A nanobody against thioredoxin peroxidase

The surface of thioredoxin peroxidase that this nanobody covers is made of one face of a helix, a short stretch of strand and the neighboring loops. Aromatic and aliphatic side chains lie there among amides and charged groups. All structures described here are models, and the effects on binding are computed estimates that no experiment has tested.

Target sequence: MSHTAPDFKAQAVLDQEFVEVSLSKYRGKYVVLFFYPLDFTFVCPTEITAFSDRYKEFADMNTEVLGVSVDSQFSHLAWIQTDRKEGGLGDLAYPLVADLKKEISQAYGVLSPEGIALRGLYIIDKEGVIQASHASSPQ

Starting nanobody: QVQLVESGGGLVQAGGSLRLSCAASGSISSNKAMGWYRQAPGKQRELVAAITGRGSTAYADSVKGRFTLSRDNAKNTVYLQMNSLKPEDTAVYYCNVKSHTEYWGQGTQVTVSS

Predicted starting complex, target first:
């Protein structure tokens, strides 16, 4: 029961810089794509930082990680530039994607009625096919 | 504590140019990202442009190609060069720094007459 992952092109933050990412640029690699509600909240910072702390394990498995929320890339960078002791993320080893228009969250079925992403995680293979997923329903 | 002071706003004819400045003072690292928002009457405040500590920039689609954001880290100042101004660019422009506490400037009015 495999589905082609919805493609997207969006602004993101990587290495303290604004970059553009697309899902299709990661063909040939596995992608862990995860969604979280909002920057600067206590909802799921632990998972975000754990992906970064263990990023070498993903890279050794030819796997990229992408985090997505509806916040702007400016917000993402500010959160990354805030120390973990002050409620920030610290520097991350992988991109945070700005789904400012909410089109990515909507395409993956994780956009809530309040206009934020519910938590979700998708394992996408080298051909862009979803191999595993776990996501909260907006309903 | 951080203070942000905007300057450079004013009245300009359509097609003209303005350069906004935002000087940051207080305890701010030179690597902090800084941004400009604007708010037109009856509209929500919108992100216009943001710049990283190393000078990477992002722009709203409505201003891309016309506005250029740059920074002088020695002065903790960012500059928004606004070219080819249109009446729809009329707004109060606000400088912003996001950290654990959000900091805003007082705003500077830009008015573009037709």
């Amino acid at each position: 029961m495999s589905h082609t992952a919805p493609d997207f092109k969006a602004q993101a933050v990587l290495d303290q810089e604004f970059v553009e990412v697309s899902l299709s640029k990661y063909r040939g690699k596995y992608v862990v794509l995860f969604f979280y509600p909002l920057d600067f909240t206590f909802v799921c910072p632990t998972e975000i930082t754990a992906f970064s702390d263990r990023y070498k394990e993903f890279a050794d498995m030819n796997t990229e990680v992408l985090g997505v929320s509806v916040d702007s890339q400016f917000s993402h960078l500010a959160w990354i530039q805030t120390d973990r002791k002050e409620g920030g993320l610290g520097d991350l080893a992988y991109p945070l994607v700005a789904d400012l228009k909410k089109e990515i969250s909507q395409a993956y079925g994780v956009l809530s009625p309040e206009g934020i992403a519910l938590r979700g995680l998708y394992i996408i293979d080298k051909e862009g096919v979803i191999q595993a997923s776990h996501a909260s329903s907006p309903q | 504590q951080v203070q942000l002071v905007e300057s450079g706003g004013g009245l300009v004819q359509a097609g003209g140019s303005l350069r906004l400045s935002c000087a940051a003072s207080g305890s701010i690292s030179s690597n902090k990202a800084m941004g400009w928002y604007r708010q037109a009457p009856g509209k929500q405040r919108e992100l216009v442009a943001a710049i990283t500590g190393r000078g990477s920039t992002a722009y709203a689609d409505s201003v891309k190609g016309r506005f250029t954001l740059s920074r002088d880290n020695a002065k903790n100042t960012v500059y928004l060069q606004m070219n080819s101004l249109k009446p729809e660019d009329t707004a109060v422009y606000y400088c912003n720094v996001k950290s654990h506490t959000e900091y805003w400037g007082q705003g500077t009015q830009v008015t573009v007459s037709s």

Residues are numbered sequentially along each chain, not by an antibody convention. In the starting model, the target's helix presents F74, L77, A78 and Q81, and its strand presents E17 and F18. The binder's CDR1 hydrogen-bonds to Q81, CDR2 covers the strand, and CDR3 reaches F74, A78 and E86. The binder's framework also takes part: Y37 and L47 lie against the target's F74, and D61 forms a salt bridge with its K101. Each variant carries one substitution and is compared with the baseline, the best design up to that point.

1. M34→L replaces a methionine in the binder's CDR1 that only grazes the target's F74. When compared with the baseline, it produces about equivalent predicted binding. The leucine is just as marginal a neighbor of F74, and exchanging hydrophobic side chains of similar size probably matters little so far out of contact. The baseline keeps M34.

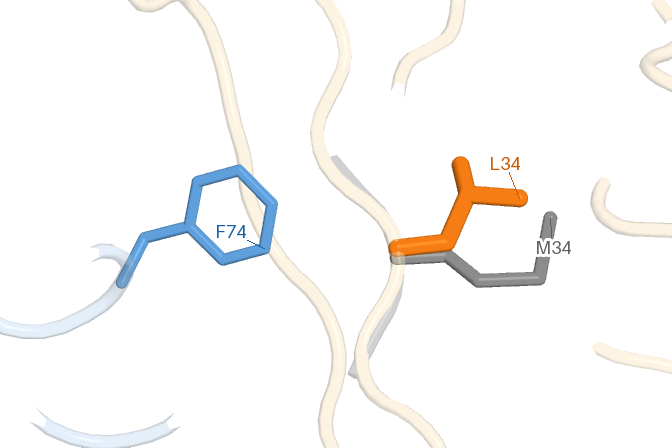
M34→L beside the target's F74, with the old side chain in gray, the new one in orange and the target in blue. Throughout, dashed lines are the polar contacts of just the one model drawn; the text goes by what most predictions agree on, which may be fewer bonds.

2. K32→R changes a CDR1 lysine that hydrogen-bonds to the backbone of the target's Q81. In terms of predicted binding, it is a large improvement over the baseline. Arginine keeps the hydrogen bond and also rests against Q81. Its broad, flat guanidinium group offers more surface than lysine's amino group while still donating hydrogen bonds, which plausibly explains the gain. This variant becomes the baseline.

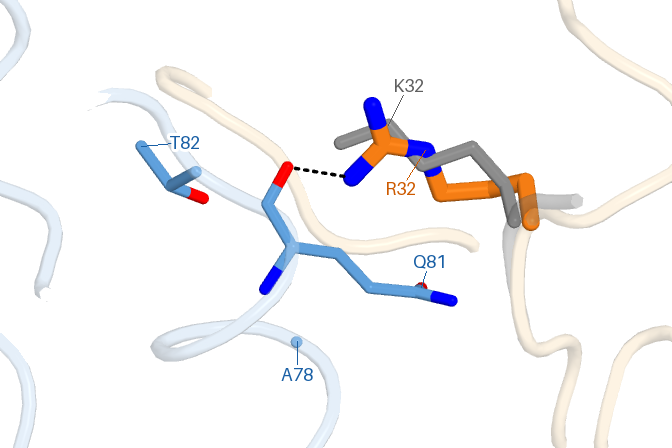
K32→R with the target's A78, Q81 and T82.

3. S99→Y puts an aromatic ring in CDR3, where serine lightly brushes the target's F40 and T82. What it does to predicted binding is weaken it greatly. The model no longer settles on a reliable arrangement of the complex, so no contacts can be assigned to the tyrosine. The ring may be too bulky for this spot, or may alter the loop's shape. S99 stays.

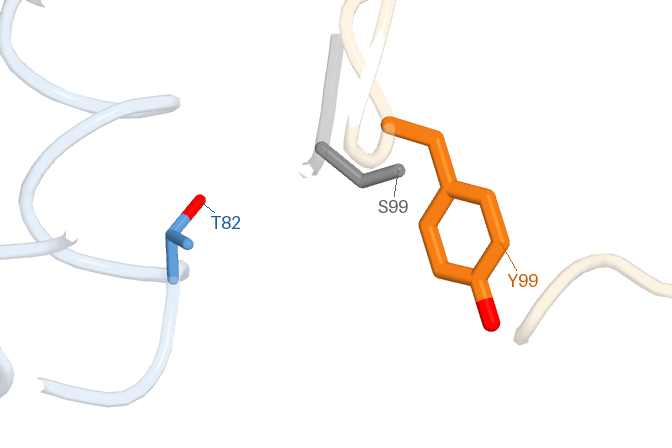
S99→Y next to the target's T82.

4. H100→D replaces the CDR3 histidine that lies against the target's E86. Compared with the baseline, the variant is expected to bind far more loosely. Its position on the target becomes uncertain. A likely cause is charge, since aspartate would bring one carboxylate close to another, whereas histidine is neutral or positive. H100 is retained.

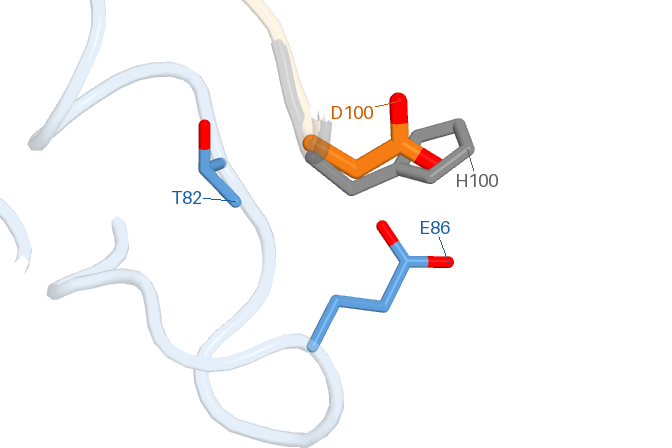
H100→D with the target's T82 and E86.

5. N96→L alters the base of CDR3, where asparagine touches the target's F74 in the baseline. For modeled binding, this is a large step backward. No dependable docking emerges. Leucine might seem a natural partner for a phenyl ring, but it differs from the flat amide in shape and cannot make the hydrogen bonds that may support the loop. The baseline is unchanged.

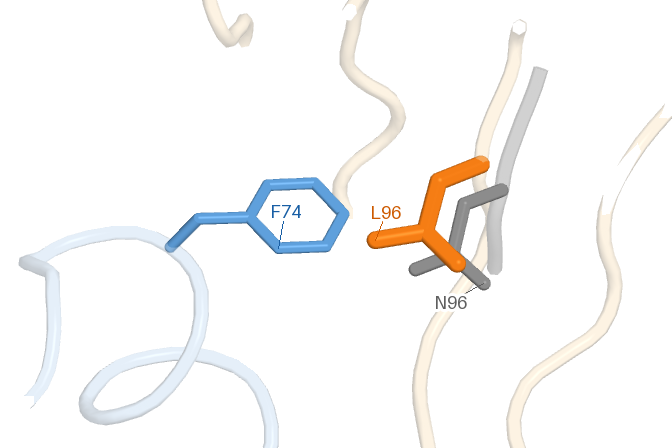
N96→L beside the target's F74.

6. K98→Y replaces a CDR3 lysine that runs along the target's helix, meeting F74, S75 and A78. Its computed effect is to weaken binding substantially. Tyrosine still meets F74 and A78 but not S75, and the binder's Y37 and N96 both lose their contact with F74. The rigid ring appears to disturb the fit around F74 in a way that the slender, flexible lysine does not. K98 remains.

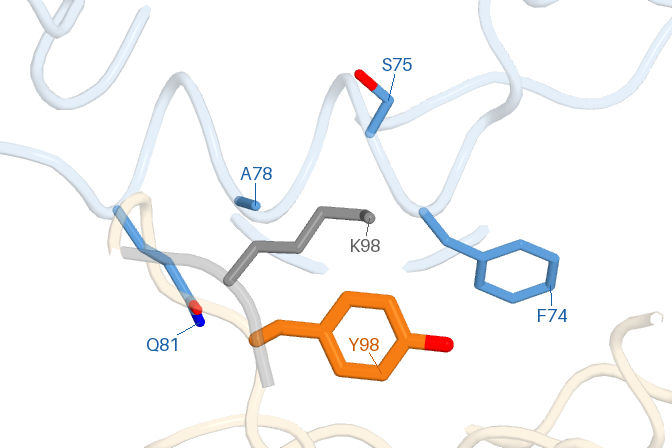
K98→Y with the target's F74, S75, A78 and Q81.

7. A58→G removes a CDR2 methyl group that sits against the target's F18 and Q73. Relative to the baseline, it yields much looser predicted binding. Glycine hardly reaches either residue. The methyl probably fills a small space between the proteins, and its removal may also make the backbone more mobile. The substitution is dropped.

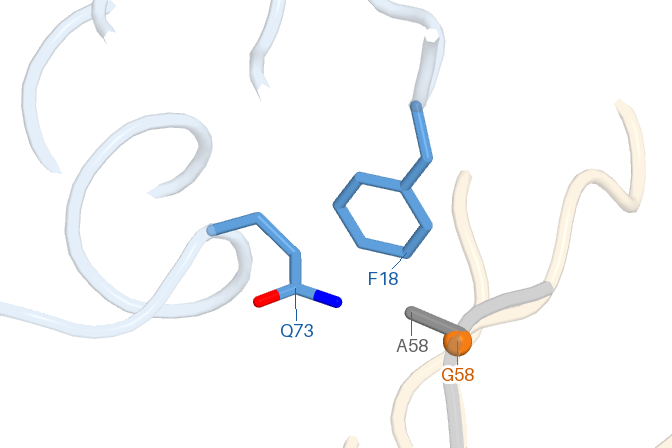
A58→G with the target's F18 and Q73.

8. A58→V enlarges the same alanine, again opposite the target's F18 and Q73. In predicted binding, the variant falls far behind the baseline. Valine touches both residues, so the contacts alone do not explain the loss. Taken with the glycine variant, the result suggests a space that suits a methyl group and is crowded by a branched side chain. A58 is kept.

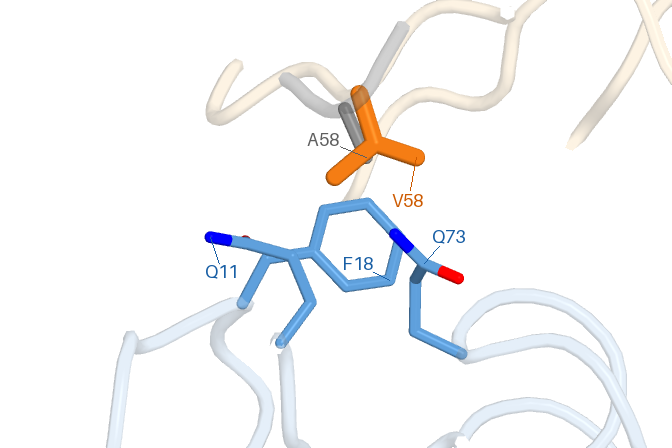
A58→V with the target's Q11, F18 and Q73.

9. R32→L exchanges the CDR1 arginine, which lies against the target's Q81 and hydrogen-bonds to its backbone, for a hydrophobic residue. What this does to binding, by prediction, is weaken it sharply. The nanobody cannot be placed with confidence. Leucine is shorter than lysine or arginine and has no side-chain donor, so the position seems to need reach and hydrogen bonding as well as contact surface. R32 stays in the baseline.

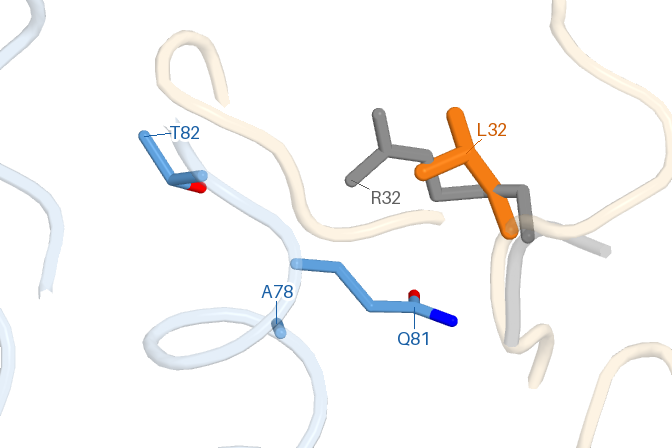
R32→L with the target's A78, Q81 and T82.

10. T52→I changes a CDR2 threonine that hydrogen-bonds to the target's E17 and is nestled among E17, F18 and L77. Set against the baseline, it produces far weaker modeled binding. The geometry of the complex is left in doubt. Isoleucine is larger and lacks a hydroxyl, so it may both crowd the site and press a nonpolar group against the glutamate. It is not carried forward.

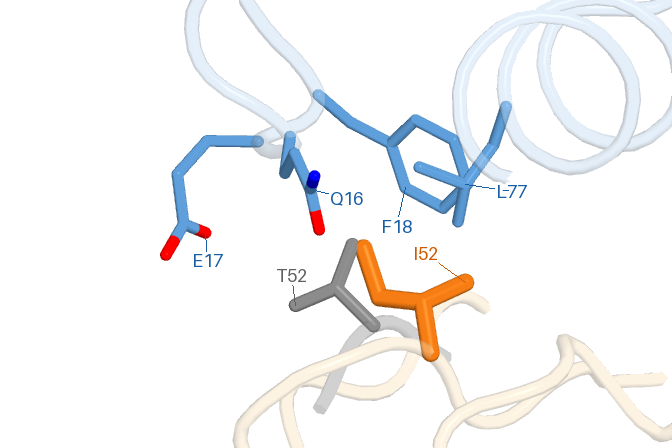
T52→I with the target's Q16, E17, F18 and L77.

11. N96→S shortens the CDR3 asparagine that touches the target's F74, while keeping the position polar. In terms of expected binding, it is a major setback. As with leucine, the model finds no trustworthy placement. Since neither a hydrophobic residue nor a smaller polar one serves, the particular length and shape of the amide probably matter. N96 is preserved.

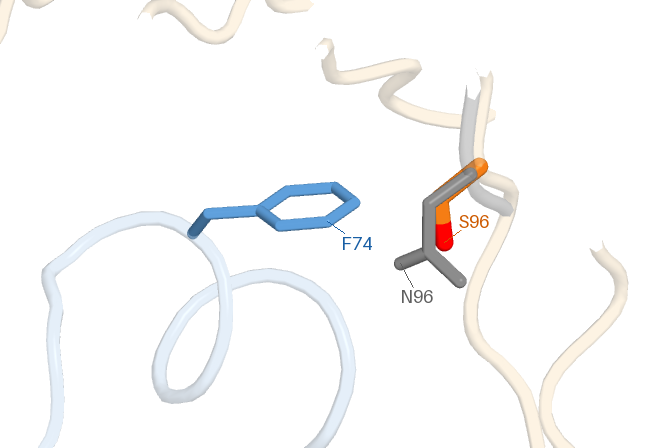
N96→S beside the target's F74.

12. A33→V adds bulk to a CDR1 alanine that contacts the target's F74 and L77 and hydrogen-bonds through its own backbone to Q81. The predicted effect is a steep loss of binding. No well-defined complex results. The binder's main chain runs close to the helix here, and valine's extra methyl groups could push it away, endangering both the packing and the hydrogen bond. The baseline keeps A33.

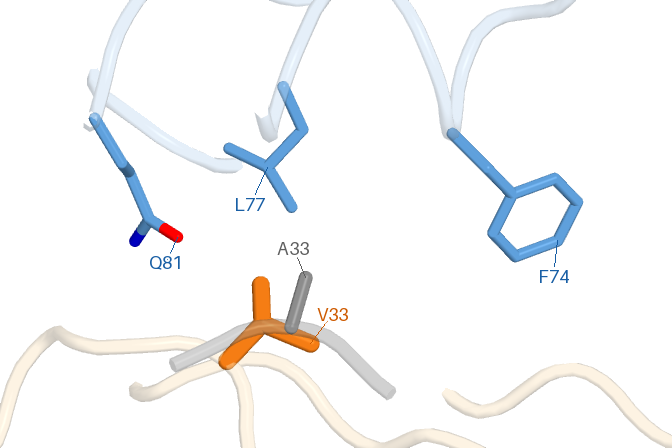
A33→V with the target's F74, L77 and Q81.

13. A50→F introduces a phenyl ring in CDR2, where alanine touches the target's F18 and F74. Compared with the baseline, it gives much looser computed binding. The model offers no credible binding mode. Although aromatic rings often pair well, those of the target probably leave too little room for another. A50 remains.

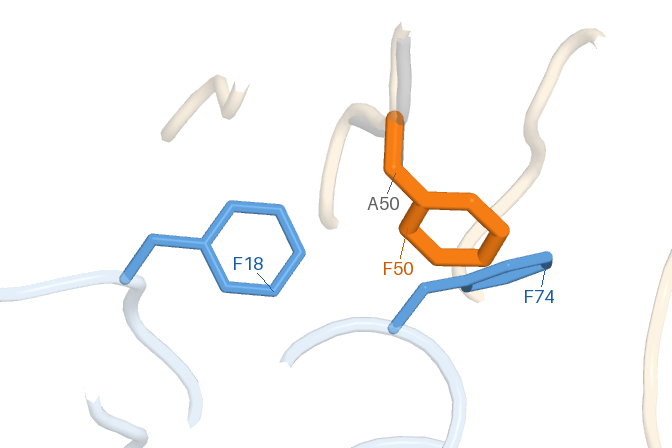
A50→F laid onto the earlier design's pose, with the target's F18 and F74.

14. S56→I replaces a CDR2 serine that hydrogen-bonds to the target's E17 and F18 in the starting model but only skims them in the current baseline. For predicted binding, this is a long step backward. The variant's orientation on the target is unresolved. The serine's slight contacts explain little, though a bulky hydrophobic group may be poorly suited to a carboxylate and an exposed strand backbone. S56 is retained.

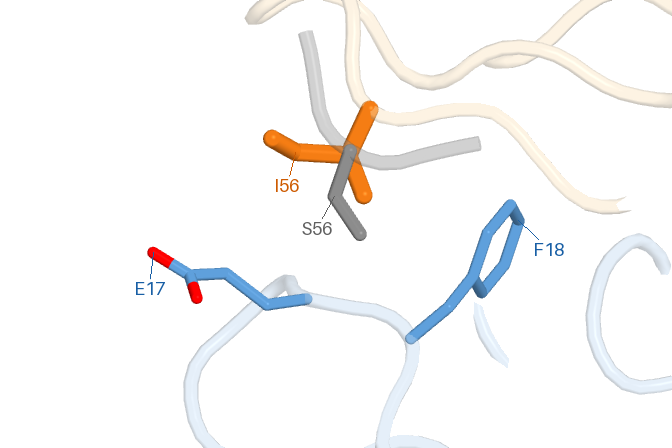
S56→I with the target's E17 and F18.

15. T52→S removes a methyl group from the CDR2 threonine that hydrogen-bonds to the target's E17 and contacts E17, F18 and L77. What it does to predicted binding is strengthen it. Serine gives up that hydrogen bond and only brushes Q16, E17, F18 and L77, while the binder's S56 now rests against E17. The smaller residue may let the loop settle better along the strand, a reading consistent with the loss seen for the larger isoleucine. This variant becomes the baseline.

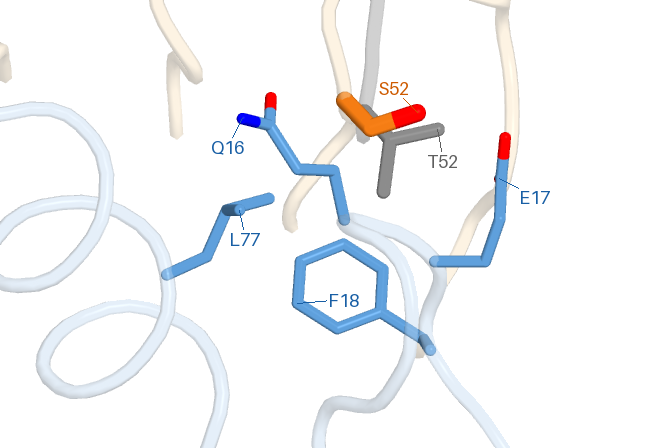
T52→S with the target's Q16, E17, F18 and L77.

The best design overall carries K32→R and T52→S. It is predicted to bind far better than the starting nanobody, and its interface is modeled with confidence.

Final nanobody: QVQLVESGGGLVQAGGSLRLSCAASGSISSNRAMGWYRQAPGKQRELVAAISGRGSTAYADSVKGRFTLSRDNAKNTVYLQMNSLKPEDTAVYYCNVKSHTEYWGQGTQVTVSS

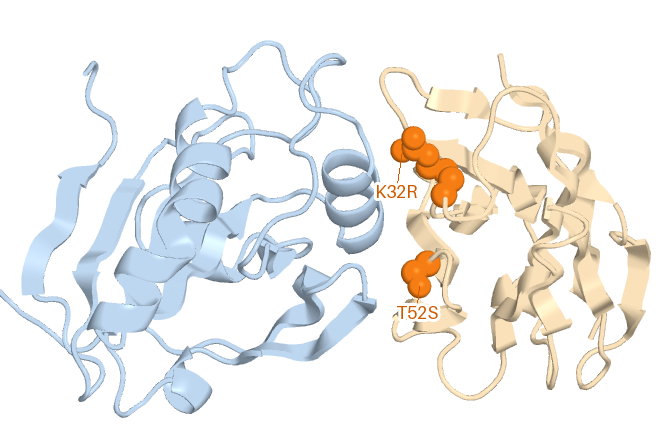
The final complex, with the target in pale blue, the binder in pale orange and the side chains that differ from the start as orange spheres.

The predictions favor a binder that surrounds the target's F74 closely and makes room for its F18. Alanine is preferred at binder positions 33, 50 and 58, which face these rings. The binder's Y37, L47, N96 and K98 complete the setting for F74, with the amide at 96 and the flexible chain at 98 outperforming the replacements tried. Position 34 is peripheral and accepts methionine or leucine.

Around this center, the models favor polar partners. The target's Q81 hydrogen-bonds to the backbone of the binder's N31 and A33, and is best served by a long donor at position 32, arginine above lysine. Along the target's strand, a small serine is preferred at binder position 52. In the final model, the binder's S56 hydrogen-bonds to E17 and the backbone of F18, while its R54 forms a salt bridge with E17 and a hydrogen bond to the backbone of D15. The binder's D61 pairs with the target's K101, although positions 54 and 61 are not varied here. The predictions argue against added bulk at binder positions 33, 50, 58 and 99, glycine at 58, tyrosine at 98, branched hydrophobic residues at 32, 52, 56 and 96, and an acidic side chain at 100, opposite the target's E86.